# Swaps in a minibinder against THEM4

The target is acyl-coenzyme A thioesterase THEM4.

Target sequence: MGFMDYEDDQMCFVCGKQNADGLHLHFEMIGDDRIRTEFTPPKRFQGWKDILHGGIIATILDEVMVNGAYLRNIHAVTTKLEMRLRRPAAIGARLIFYGQIIKQDTRTVTTKAWAEQEDGTIVAEATGLLMKV

Starting binder: MKKVRAKIIRKENGKEKEETIIRPKKYPNLASNMEDSMDIVFEFLKKWKGDGEVLVSIEVIDD

In silico complex, binder last:
């Protein structure tokens, strides 16, 4: 068998450049362990009227954790993910997502992520266990 | 044999409500963990109105 299980074809929903239906978020590395992205939710991603779909929040949280590792040449996939959605995020209101590497072992990476409103209020947070591939 | 287990815990009026969903992984390799997991998360969180905190735990498990 010779297939490539972990090939990046740029079709990631969050950041892939080739996914026409994706979010196309841009990630900024901050220091040695943090990653940042901004997302202003358009109306089409609402769940209930004018409230950002909770699944979109969860997807971006996972992505900042995985991509925070990937951009540091750590190739890993999520095996455990825990999230807390604390308050709703409004359509049209800018959100700032962060990911941070907490620790790294031979086979795993422990990460956390969170989303803030412009005023610093935490709307969601997550932790992730990634397995190196 | 690998499965995805999603546990969602929501507090309403001081009471916890918990739902667990277990599904087999559609794809055998680890690169597709997001697809299997996020389908469950999307289905479940579309009902969330932001009217209370929700805890979501997702894990790849073996038989």
């Amino acid at each position: 068998m010779g297939f490539m299980d972990y090939e990046d074809d740029q079709m990631c929903f969050v950041c892939g450049k080739q996914n026409a239906d994706g979010l196309h978020l841009h990630f900024e590395m901050i220091g040695d362990d943090r990653i940042r992205t901004e997302f202003t939710p358009p109306k089409r991603f609402q769940g209930w009227k004018d409230i950002l779909h909770g699944g979109i929040i969860a997807t971006i949280l996972d992505e900042v954790m995985v991509n925070g590792a990937y951009l540091r040449n750590i190739h890993a996939v999520t095996t455990k993910l825990e999230m807390r959605l604390r308050r709703p995020a409004a359509i049209g209101a800018r959100l700032i997502f962060y990911g941070q590497i907490i620790k790294q072992d031979t086979r795993t990476v422990t990460t956390k992520a969170w989303a803030e409103q412009e005023d610093g209020t935490i709307v969601a947070e997550a932790t992730g266990l990634l397995m190196k591939v | 044999m690998k499965k995805v287990r999603a546990k969602i815990i929501r507090k309403e009026n001081g009471k916890e409500k918990e739902e667990t969903i277990i599904r087999p992984k559609k794809y055998p390799n680890l690169a597709s963990n997001m697809e299997d997991s996020m389908d469950i998360v999307f289905e479940f969180l579309k009902k969330w109105k932001g009217d209370g905190e929700v805890l979501v735990s997702i894990e790849v498990i073996d038989d």

All structures and binding effects here are computed estimates, and none has been tested by experiment.

## E53S and V56T

Binder loop residue E53 forms salt bridges with target R84 and R86, while V56, in the third strand, pairs its backbone with target M83. What happens when they become serine and threonine?

Result: The mutant scores far below the starting design, the initial baseline, and cannot be placed reliably on the target. Serine lacks the charge to pair with arginine, a likely cost, although V56T may contribute.

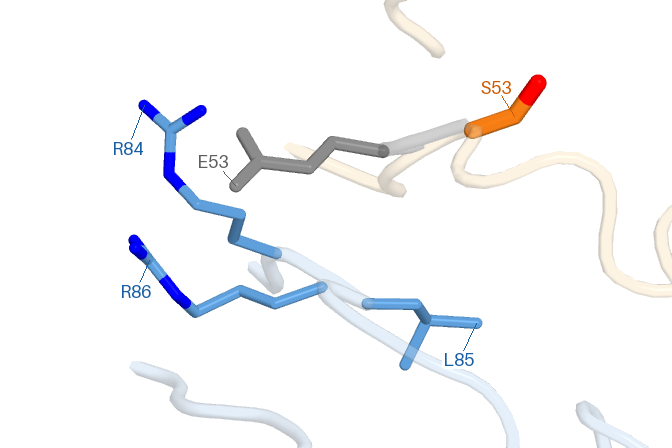
E53S, overlaid on the baseline pose near target R84, L85 and R86, with the old side chain gray, the new one orange and target residues blue. The close-ups each come from a single predicted structure, whose polar contacts are dashed; the discussion ignores those that don't recur across predictions.

## M34H and I58E

M34, on the binder's helix, grazes target D62. Strand residue I58 meets target L81 through both backbone hydrogen bonding and packing. How do histidine and glutamate fare here?

Result: The calculation disfavors the pair, and the binding arrangement becomes uncertain. A charge beside the nonpolar L81 may be costly, but the two swaps cannot be separated.

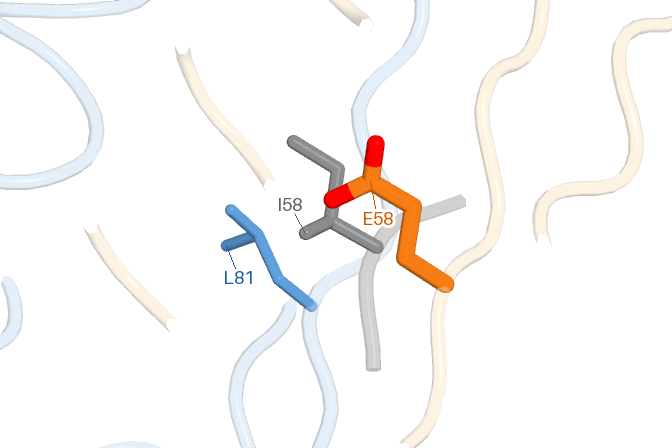
I58E beside target L81.

## F44R

Binder F44 lies on the helix and has no lasting contact with the target. What does arginine do in its place?

Result: This swap is predicted to stabilize the complex, and the mutant becomes the baseline. R44 makes no lasting contact either, so the interface offers no direct explanation. A charged side chain may suit the position better if it faces solvent.

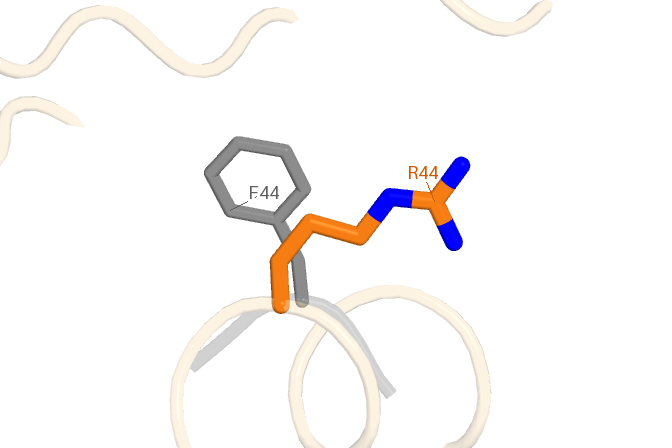
F44R, with no target residue near enough to show.

## M34R and E53L

In this baseline, binder M34 rests against target D62 and L81, and E53 lies along R84 to R86, bridging to both arginines. What follows from arginine at 34 and leucine at 53?

Result: The mutant is predicted to bind much worse. R34 gains salt bridges to target D62 and E63, but L53 keeps only packing against R84. Binder L45 also loses its backbone hydrogen bond to target G54. The new ion pairs apparently cannot make up for the losses, or bring costs of their own.

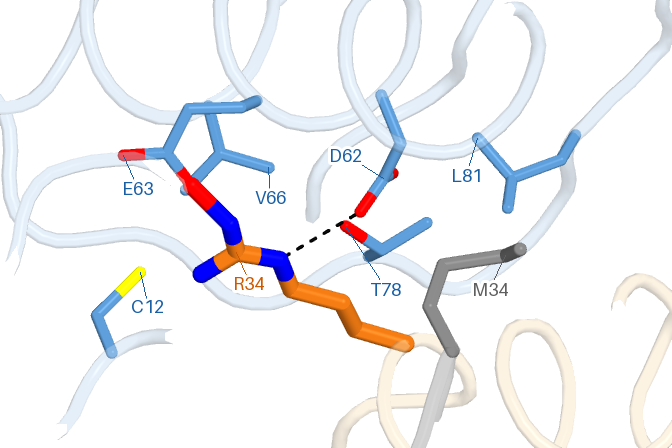
M34R among target D62, E63, V66 and L81.

## L45S and K47V

On the binder's helix, L45 nestles against target G54, G55 and L85, with a backbone hydrogen bond to G54. K47 leans on target W48 and bonds to it through its own backbone. What if they become serine and valine?

Result: The calculation strongly disfavors the mutant and settles on no dependable placement. Serine probably leaves leucine's nonpolar niche unfilled, and valine is a poor helix former, so either could be responsible.

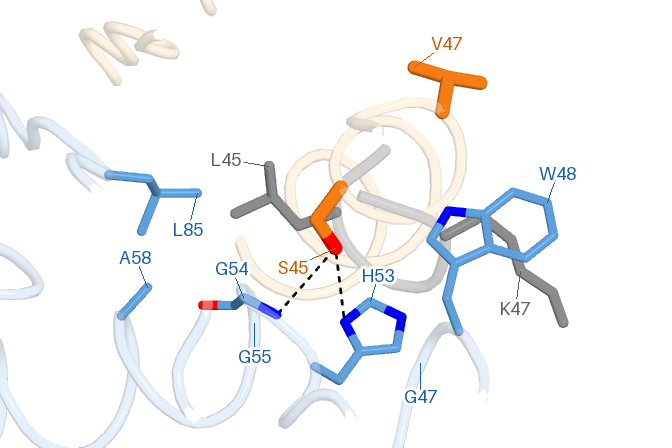
L45S and K47V near target W48, G54, G55 and L85.

## E53V and I58L

Binder E53 pairs with target R84 and R86, and I58 sits against target L81. How does the design respond to valine and leucine, respectively?

Result: It falls far below the baseline in score, and its position on the target is unclear. Leucine preserves the nonpolar character of 58, whereas valine removes the charge at 53, making E53V the likelier cause.

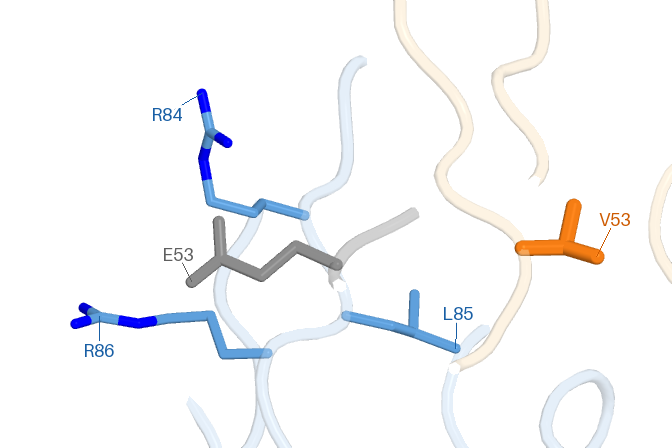
E53V, overlaid on the baseline pose near target R84, L85 and R86.

## K47R and I58V

Binder K47 touches target W48, and I58 touches target L81. What comes of a larger basic residue at 47 and a smaller nonpolar one at 58?

Result: The mutant scores about level with the baseline and is not kept. R47 retains the W48 contacts and adds a hydrogen bond to the backbone of target G47. V58 keeps the strand pairing but no longer packs against L81. The gain and loss may cancel, or both may be minor.

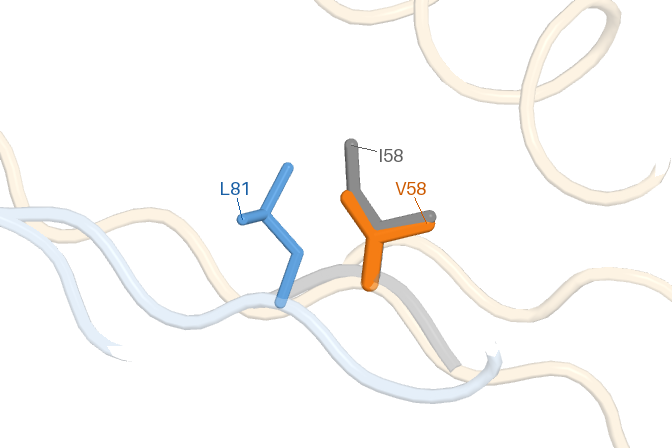
I58V beside target L81.

## E53D and I58L

Aspartate shortens binder E53, the partner of target R84 and R86, while leucine again replaces I58 beside target L81. How does this combination compare?

Result: Predicted binding is essentially unchanged, and the baseline stays. D53 keeps the salt bridges to both arginines, and L58 keeps the pairing and packing with L81. The earlier mutant with valine at 53 also carried I58L, so the comparison points to the negative charge as what matters.

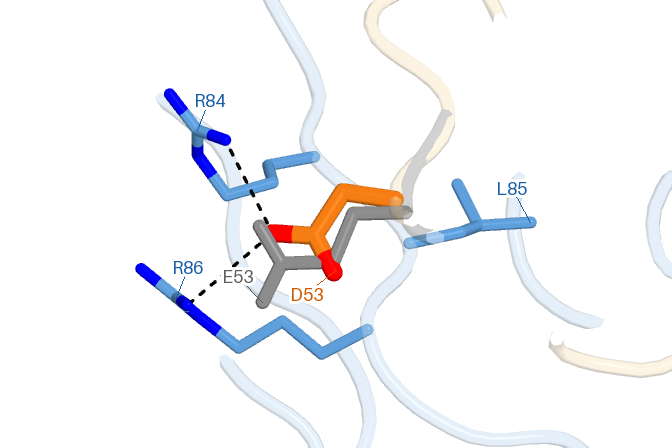
E53D near target R84, L85 and R86.

## A31L and E53T

Binder helix residue A31 brushes target Y6 and V77, and E53 engages target R84 and R86. What do leucine at 31 and threonine at 53 bring?

Result: Together they are predicted to destabilize the complex greatly. L31 only skims target T78, and T53 stays near the arginines without any salt bridge. This fits the other neutral replacements at 53, though the bulkier leucine could add to the cost.

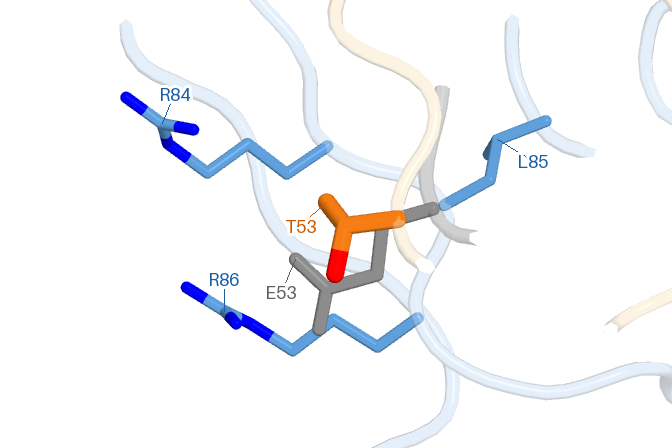
E53T near target R84, L85 and R86.

## K47G and G52A

Binder K47, at the helix's end, contacts target W48, while G52 in the following loop lightly touches target L85. What happens with glycine at 47 and alanine at 52?

Result: The calculation favors this mutant, which takes over as the baseline. G47 has no persistent target contact here, and A52 still only grazes L85. Elsewhere, binder M38 gains packing against target D62 and L81, and F42 trades target H53 and I56 for A58. Altered backbone flexibility may let the helix seat better, but neither swap can be credited alone.

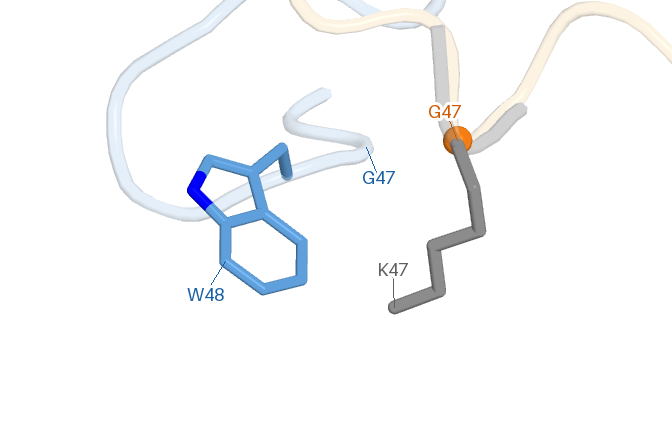
Binder K47G near target G47 and W48.

## P28G and S57N

Binder loop residue P28 makes no regular target contact, and strand residue S57 just reaches target L81 and E82. How do glycine and asparagine perform?

Result: Much worse binding is predicted. G28 remains clear of the target and N57 touches the same residues lightly, yet binder A31 loses target V77, and M38 loses D62 and L81. Glycine may loosen the approach to the helix, or asparagine may suit the strand poorly.

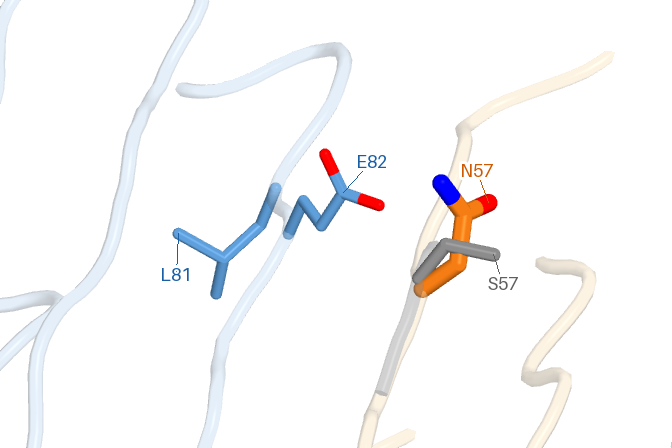
S57N near target L81 and E82.

## R10Y and E43D

R10, in the binder's first strand, has no sustained target contact, and helix residue E43 skims target H53. What is the effect of tyrosine and aspartate there?

Result: The mutant scores above the baseline and replaces it. Y10 stays off the interface and D43 remains a marginal neighbor of H53, so the contacts leave the gain unexplained.

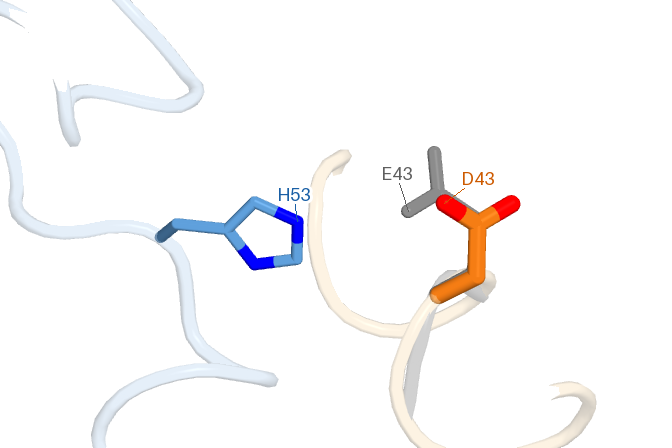
E43D beside target H53.

## K25A and N29G

Both residues precede the binder's helix, where K25 holds no steady contact and N29 brushes target Y6. What if they shrink to alanine and glycine?

Result: This pair is heavily disfavored by the calculation. A25 makes no steady contact, and G29 now grazes target V77 and T78. Binder A31 loses target Y6 and V77, and M38 loses D62, suggesting that a more flexible loop unseats the start of the helix.

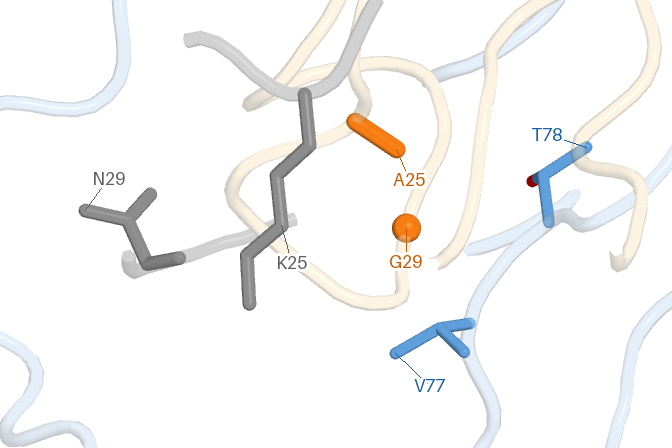
N29G and K25A near target V77 and T78, with the old binder overlaid on the new pose.

## W48D

The binder's own W48, in the loop after the helix, lies against target L85, R86, R87 and P88. How does aspartate do among these residues?

Result: The swap is predicted to destabilize the complex severely. D48 holds no lasting contact, and the binder shifts, with A31 leaving target Y6 and V77. Nearby arginines might seem to invite an acid, but the broad indole ring probably provides an anchor that a small carboxylate cannot.

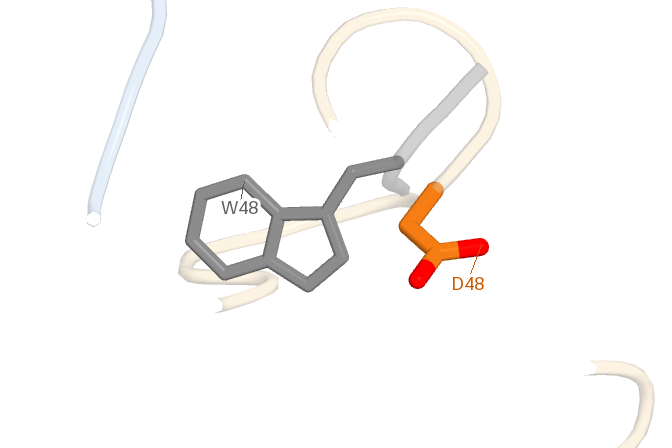
W48D, with the old binder overlaid on the new pose and no target residue near enough to show.

## N29G and E35D

Binder N29 lightly touches target Y6, while helix residue E35 has no consistent partner on the target. What do glycine at 29 and aspartate at 35 produce?

Result: The mutant scores far below the baseline. G29 again skims target V77 and T78, and D35 finds no partner. Binder L30 gains a backbone hydrogen bond to T78, but A31, M34 and M38 lose packing against V77, T78 and L81, respectively. The recurring disturbance casts suspicion on N29G.

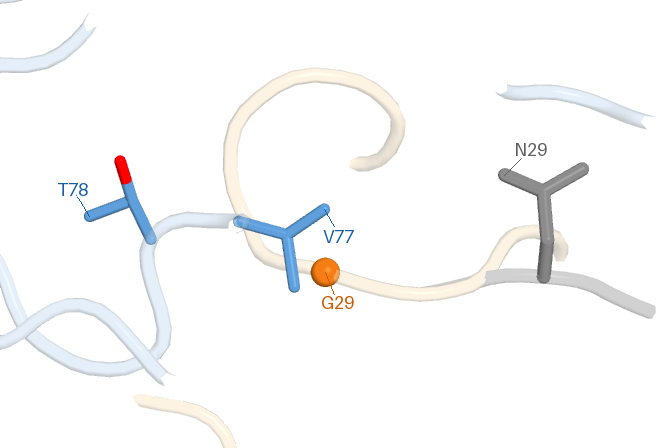
N29G near target V77 and T78, with the old binder overlaid on the new pose.

## V4I and N29G

V4, in the binder's first strand, makes no stable target contact, and N29 borders target Y6. What happens when they become isoleucine and glycine?

Result: Predicted binding is far worse, and the binder changes position. I4 stays off the target, G29 grazes target V77, and binder A31 and M34 lose packing. N29G is never tested alone, but similar losses alongside different swaps suggest that asparagine helps hold the helix in place.

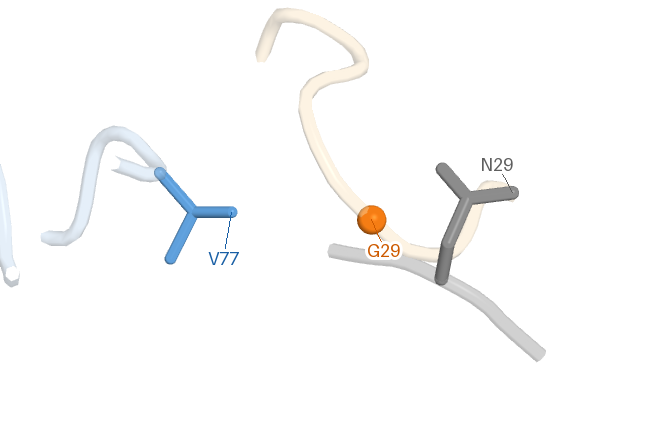
N29G near target V77, with the old binder overlaid on the new pose.

## The resulting design

The best design carries R10Y, E43D, F44R, K47G and G52A. It scores far above the starting binder, and its interface is predicted with confidence.

Final binder: MKKVRAKIIYKENGKEKEETIIRPKKYPNLASNMEDSMDIVFDRLKGWKGDAEVLVSIEVIDD

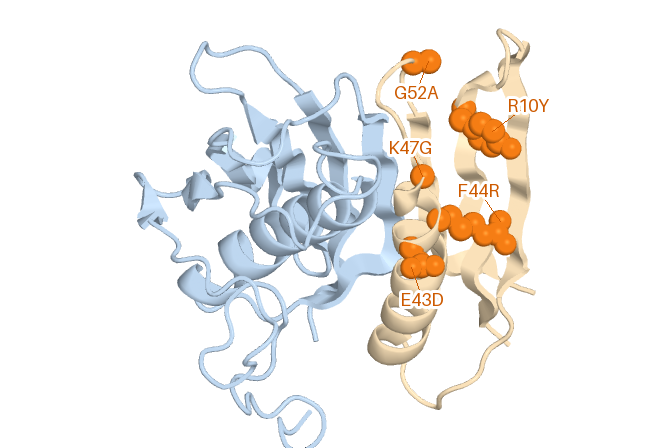
The final complex, with the target pale blue, the binder pale orange and side chains that differ from the start as orange spheres.

## What does THEM4 want from a binder?

The predictions favor a binder that extends the target's sheet and lays a helix alongside. Binder V54, V56, I58 and V60 pair their backbones with target L85, M83, L81 and T79. Position 58 appears to accept isoleucine, leucine or valine, while the mutant with glutamate there is disfavored.

In the binder's loop after the helix, the calculations favor an acid at 53 facing target R84 and R86, and tryptophan at 48 against target L85 through P88.

The modeled helix contact is largely nonpolar. Binder L30 and A31 meet target V77, M34 meets T78, M38 meets D62 and L81, F42 covers G55, A58, T59, L81 and M83, and L45 fits against G54, G55 and L85. The favored swaps all lie at or beyond the edge of this interface.

The predictions argue against a neutral residue at binder position 53 or aspartate at 48. Less certainly, since other swaps accompany them, they also argue against serine at 45 and glycine at 28 or 29.